A proline sits at the middle of this site on PurS, a subunit of phosphoribosylformylglycinamidine synthase from Actinomycetes. It marks the point where a loop bearing isoleucine and leucine turns into a helix, and a second loop nearby offers a pair of isoleucines. The binder was a helical minibinder of 91 residues.

Target sequence: MGKIVVEVMVKPEILDPQGKAIKGSLARLGIENFVDVRQGKRFTLDTAGDVTEADLEAARQAAQTLLSNPIIEDVVAVKAVTEDQA

Starting binder: GYSLEQKIDIIQIVVYSSAEALENDDKNLLKKIKKIAKSVKDELLGKILMYFAKNGGQEFIEEIEEESKDDDEEAYELSRKKIKKLLKKLQ

Here is the predicted structure of the unmutated complex.
């Protein structure tokens, strides 16, 4: 069996509102040394057999259309992984 | 099209980013925000984004911060709620 990881982050050039909210909450807890917090999404896609190139292309298409909002987010990884890397 | 949640996500980012950009006089960030506003394929969404890109989101955010008092998570959720109401009002 195989596994593909897709990682999505808010574009680095724009402000991440939930990251800003988390940073504020951390500061209220007295944790003030982090200058920025950015949130992302990580998806794992399990395959029945070994990961094929067709599986990777399908994952890239899903990443660009379903798993991310390309107006505000970048797909930063689409890769086959072993169980230890997941 | 864009789902309602996608529109809320986009508007929220533009509101917060434009407020930050104007506060810091970050002309490069403002250019990127305007590029985002022009790239959307929804006329109403594009007009809302351009409005914030030109005018900033400071008044919108100040109102939210006053209502949410000392709770950044409440401010985050309240901003989404107000954006949702804005979208419904302007449709």

At the start, the binder's helix 1 lay across the target's P17 and both loops, helix 2 touched the target's E13 and I14, and helix 5 met the target helix from P17 to R28. Each trial was compared with the best design so far, called the reference. All structures and binding outcomes here were predicted by a model, and none was measured.

## Trial 1: D9V+Y76E

The binder's D9 only grazed the target's I72, while Y76, in helix 5, rested against the target's P17 and Q18 and hydrogen-bonded to Q18. With both replaced, the modelled interaction got much weaker, and no reliable pose emerged. Trading an aromatic ring for a charge beside a proline may have been costly, though the two mutations were not separated.

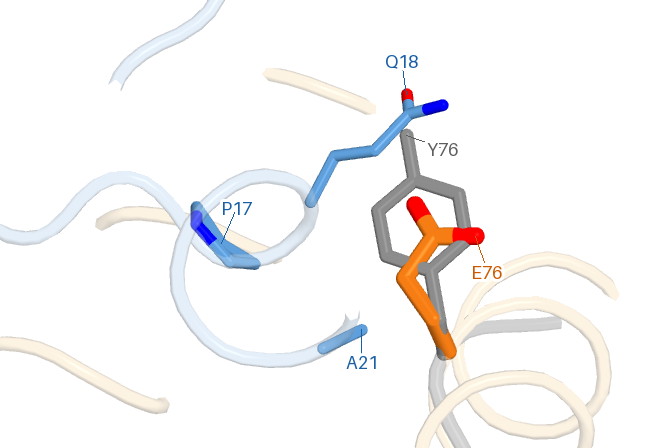
Y76E beside the target's P17, Q18 and A21, with the old side chain in gray, the new one in orange and target residues in blue. The close-ups each come from a single predicted structure, whose polar contacts are dashed; some don't hold up in repeat predictions, and the text doesn't count them.

## Trial 2: D9F

Phenylalanine replaced the helix 1 aspartate that skimmed the target's I72. The mutation was predicted to be deleterious, and the binder could not be placed with confidence. This edge position may prefer a polar side chain, which would also fit the valine result, but its faint contact explains little.

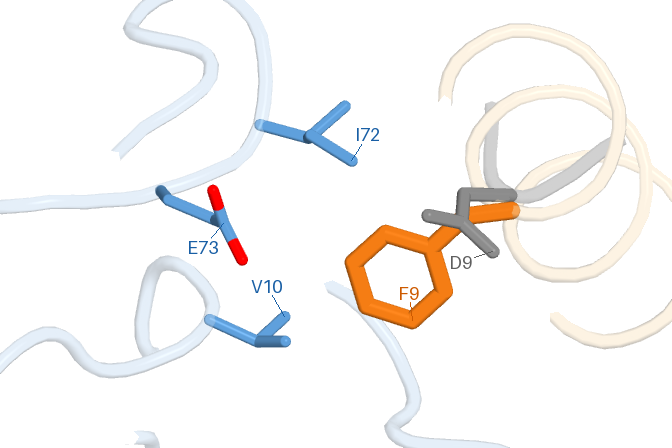
D9F with the target's V10, I72 and E73.

## Trial 3: I10M+S17V

In helix 1, I10 nestled against the target's N69, I71 and I72, and S17 hydrogen-bonded to the backbone of the target's L15. The modelled interface deteriorated sharply, leaving no trustworthy pose. Valine has no hydroxyl to offer a backbone, and methionine is longer and more flexible than isoleucine, so either could have contributed.

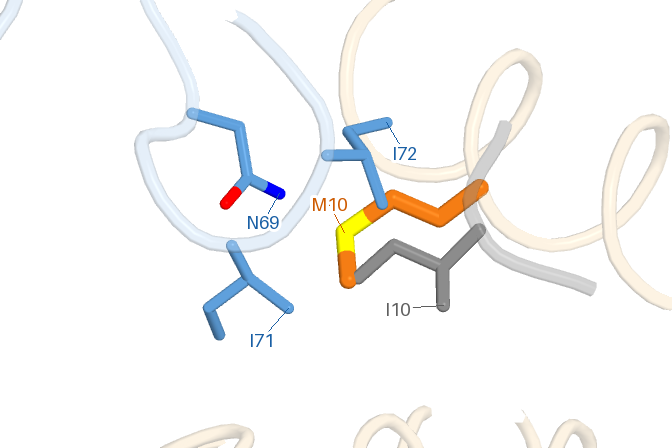
I10M with the target's N69, I71 and I72.

## Trial 4: I10K

Lysine took the place of the binder isoleucine lying against the target's N69, I71 and I72. This was predicted to be strongly deleterious. No dependable pose resulted, but a likely reason is the cost of pressing a charged group against the target's isoleucines.

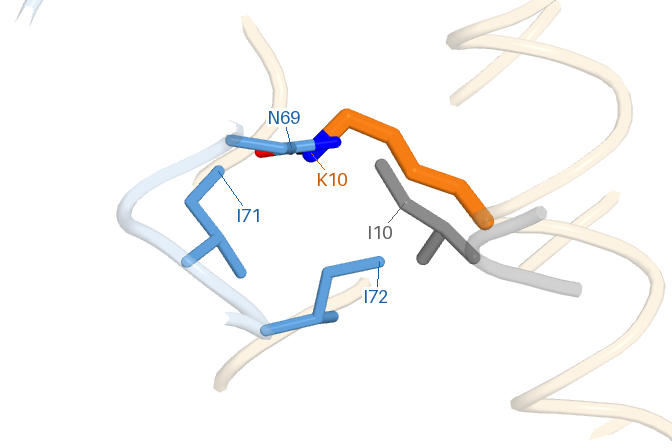
I10K beside the target's N69, I71 and I72.

## Trial 5: D72A+E73K

The binder's D72, in helix 5, touched the target's A21 and G24 and formed a salt bridge with R28. Its neighbour E73 just reached the target's S25. The modelled interaction got weaker, and the pose became uncertain. Removing two acids and adding a lysine may have left this patch less suited to the positive R28.

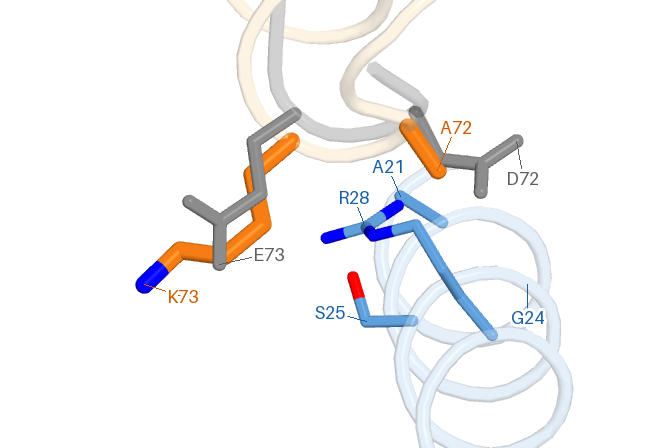
D72A+E73K with the target's A21, G24, S25 and R28.

## Trial 6: D71K+D72K

Lysines replaced the binder's D71, a loop residue brushing the target's R28, and D72, that arginine's salt-bridge partner. The modelled interface deteriorated. Neither lysine held a lasting contact with the target. Elsewhere, the binder's Y16 and V40 lost the target's K20 and I71, respectively, and its I36 shifted from I14 to I71. Repulsion from R28 plausibly unsettled the fit.

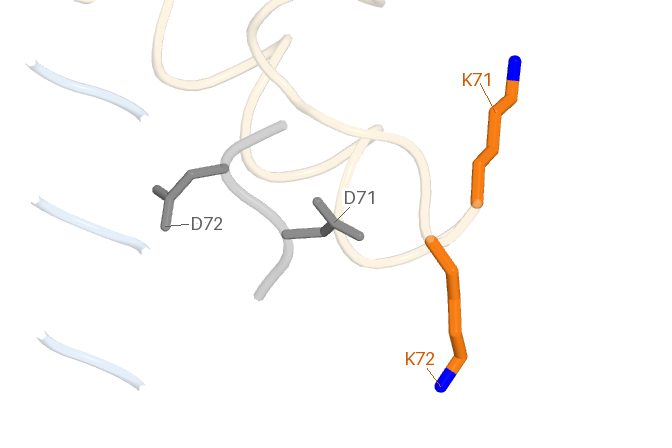
D71K+D72K, with the old binder laid onto the new pose and no target residue near enough to draw.

## Trial 7: D70G+D72P

The binder's loop residue D70 hydrogen-bonded through its backbone to the target's R28, while D72 met A21, G24 and R28. Together the mutations were predicted to be neutral, and they were not kept. G70 preserved the backbone bond and P72 lay against the same target residues as the aspartate had, although the binder's Y16 lost touch with P17. The salt bridge from position 72 therefore seemed dispensable, at least with proline there.

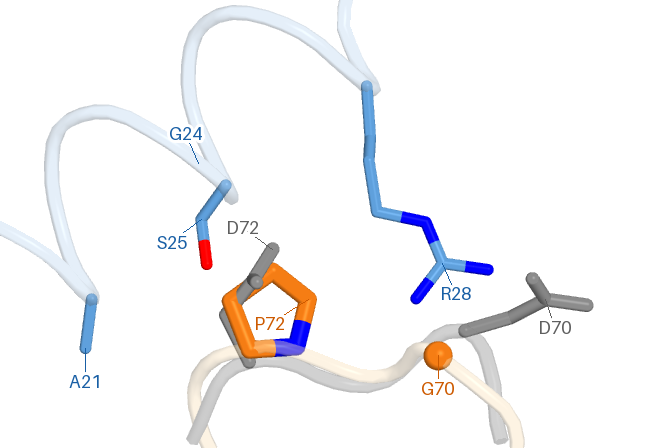
D70G+D72P with the target's A21, G24, S25 and R28.

## Trial 8: Q6E

Q6, early in the binder's helix 1, made only glancing contact with the target's N69. Swapping it for glutamate left the modelled interaction about as strong as before, and the reference stood. E6 was just as peripheral, which probably let its charge stay in water.

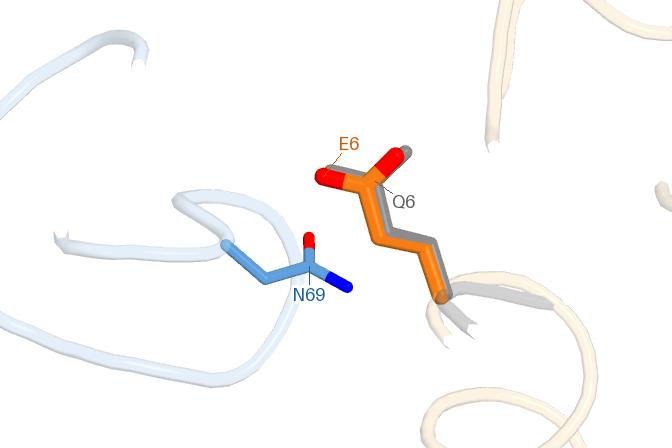
Q6E near the target's N69.

## Trial 9: I10W+Q12M

Both mutations fell in helix 1, where I10 met the target's N69, I71 and I72, and Q12 leaned on its P17. The pair was predicted to be deleterious and gave no reliable pose. Tryptophan may have been too bulky for the isoleucine's place, though an effect of the methionine cannot be excluded.

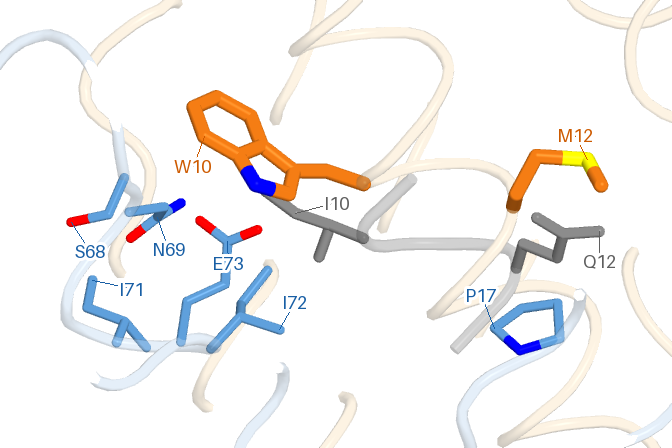
I10W+Q12M with the target's P17, S68, N69, I71, I72 and E73.

## Trial 10: Y16Q+Y76H

These binder tyrosines both touched the target's P17, with Y16 also reaching L15 and K20, and Y76 hydrogen-bonding to Q18. Without them the modelled interaction became far weaker, and the binder's placement was unclear. Smaller, more polar side chains probably covered the proline less well, but the loss cannot be assigned to either one.

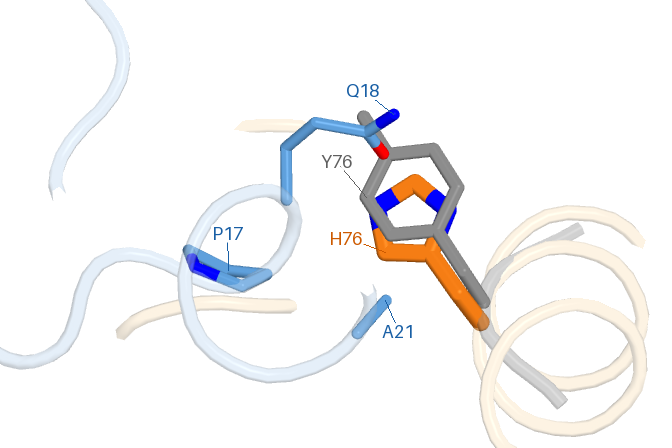
Y76H with the target's P17, Q18 and A21.

## Trial 11: S17A+D72R

The binder's S17 bonded to the backbone of the target's L15, and D72 paired with its R28 while touching A21 and G24. A large deterioration of the modelled interface followed, with no credible pose. Alanine cannot make a side-chain hydrogen bond, and arginine would face a like charge in R28, so both were plausible causes.

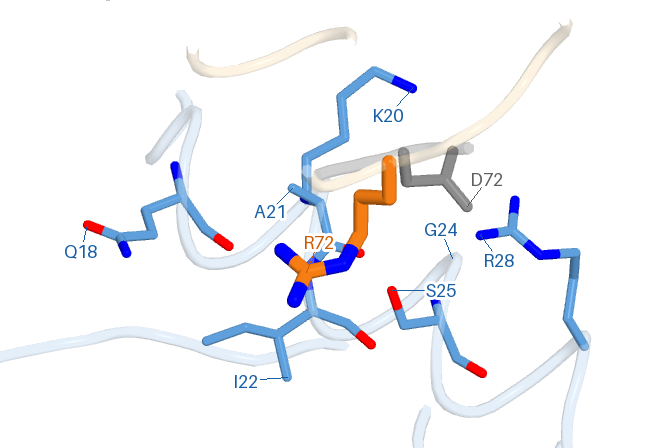
D72R, with the variant laid onto the earlier design's pose, among the target's Q18, K20, A21, I22, G24, S25 and R28.

## Trial 12: Y2M

Y2, in the loop at the binder's N-terminus, lightly brushed the target's I71. Methionine there was predicted to be neutral, so the starting design remained the reference. The new side chain touched I71 just as faintly, suggesting that little depended on the ring.

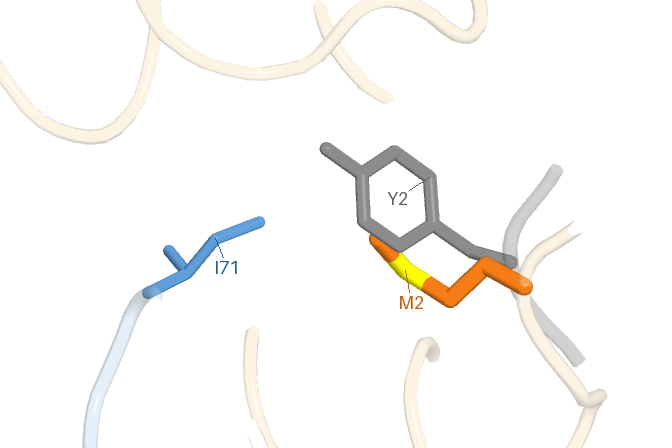
Y2M near the target's I71.

## Trial 13: I13T+Y76I

I13, in the binder's helix 1, contacted the target's V10, I14, P17 and I72, while Y76 lay against P17 and hydrogen-bonded to Q18. The modelled interface improved, and this design became the reference. T13 touched only the target's I14 and I72, and I76 sat against P17 and A21 without the bond to Q18. These contacts do not explain the gain, and neither mutation can be credited alone.

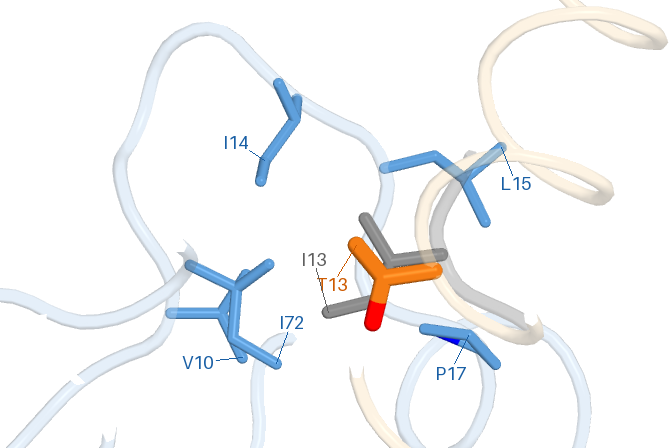
I13T with the target's V10, I14, L15, P17 and I72.

## Trial 14: S17N

Asparagine replaced the helix 1 serine that hydrogen-bonded to the backbone of the target's L15. The modelled interaction got stronger, and the mutation was carried forward. N17 kept that bond and also fitted against the target's I14 and L15. Meanwhile the binder's T13 lost contact with I14, and its Y16 with L15 and K20. The longer amide probably filled more space while still satisfying the backbone, a bond that the earlier valine and alanine side chains could not offer.

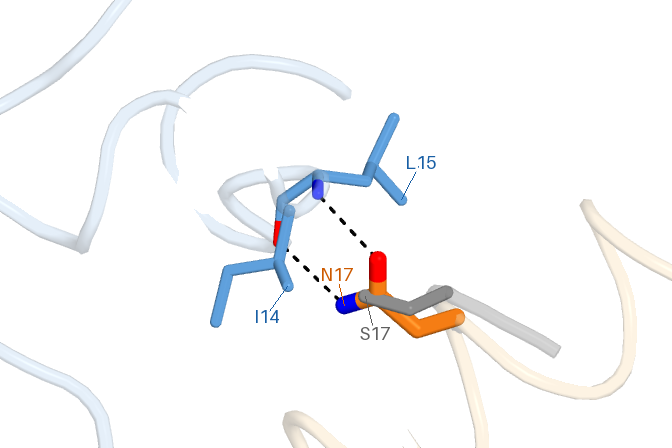
S17N with the target's I14 and L15.

## Trial 15: I10R

The binder's I10, still seated against the target's N69, I71 and I72, became arginine. The mutation was predicted to be highly deleterious, and no pose could be trusted. As with lysine, a long, charged side chain seemed a poor match for this largely hydrophobic patch.

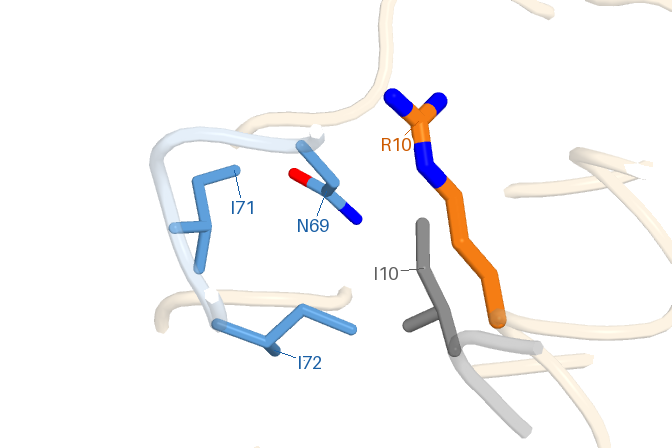
I10R with the target's N69, I71 and I72.

## Trial 16: D72P+I76Y

In helix 5, D72 touched the target's A21 and G24 and paired with R28, while I76 rested on its P17 and A21. Introducing proline and restoring tyrosine was predicted to be beneficial, and both entered the reference. P72 lay against A21, G24 and R28, and Y76 covered P17, Q18 and A21, regaining the hydrogen bond to Q18. The binder's E73 also gained packing and a hydrogen bond with the target's S25. Proline often suits the start of a helix and may have steadied this one, but its share could not be separated from the tyrosine's.

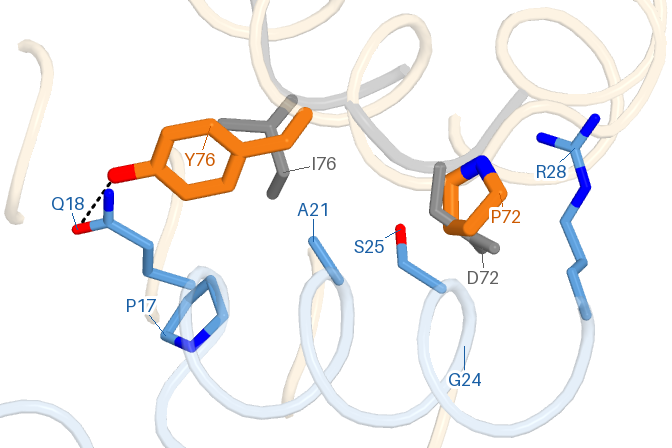
D72P+I76Y with the target's P17, Q18, A21, G24, S25 and R28.

## Trial 17: I10Y

Tyrosine replaced the binder's I10 at its contact with the target's N69, I71 and I72. The modelled interface deteriorated greatly, and the mutation was dropped. Y10 reached the same residues, but the binder's Y2 and V40 lost hold of I71. Its I36 picked up the target's I71 and I72, and its Y16 picked up L15. The larger ring may have forced the surrounding side chains into a poorer arrangement.

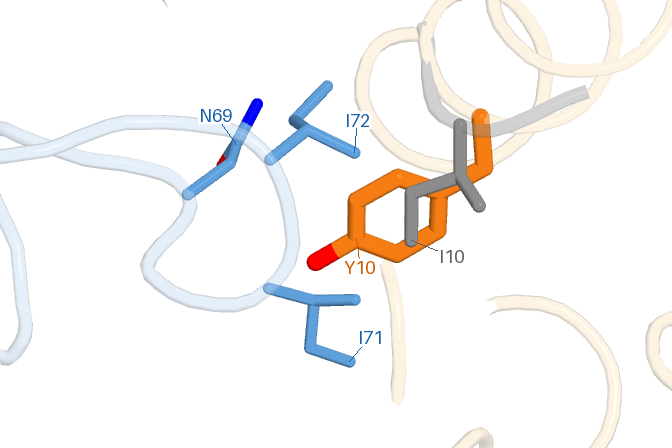
I10Y with the target's N69, I71 and I72.

## What the target wants

The best design came from trial 16 and differed from the start by I13T+S17N+D72P. Its modelled interaction was much stronger than the starting design's, and its interface was predicted with confidence.

Final binder: GYSLEQKIDIIQTVVYNSAEALENDDKNLLKKIKKIAKSVKDELLGKILMYFAKNGGQEFIEEIEEESKDDPEEAYELSRKKIKKLLKKLQ

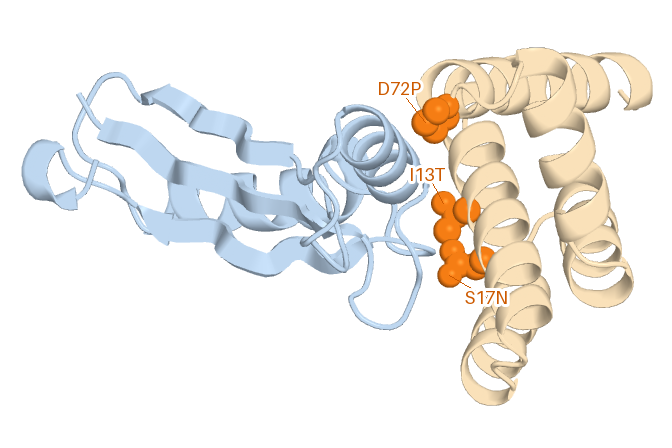
The whole final complex, with the target in pale blue, the binder in pale orange and the side chains that differ from the start as orange spheres.

Against the target's N69, I71 and I72, the predictions favored a compact, branched hydrophobe, isoleucine, at binder position 10. At position 17 they favored asparagine, which could both hydrogen-bond to the target's L15 backbone and pack against that loop. The binder's L29 and I36, never varied, added hydrophobic cover for the target's I14.

Around the target's P17, the favored design kept tyrosines at binder positions 16 and 76, with a small threonine nearby at 13. Isoleucine at 76 also appeared in an improved design, so a substantial nonpolar surface may be what matters there. Along the target helix, the predictions favored proline at binder position 72 in combination with Y76. Acids flanked that proline, with D71 forming a salt bridge to the target's R28 and E73 bonding to its S25.

In the binder, the predictions argued against positive charges or large rings at position 10, and against phenylalanine at 9. Less directly, since the evidence came from paired mutations, they also argued against positive charges facing the target's R28, side chains unable to hydrogen-bond at 17, and smaller polar replacements for the tyrosines at 16 and 76.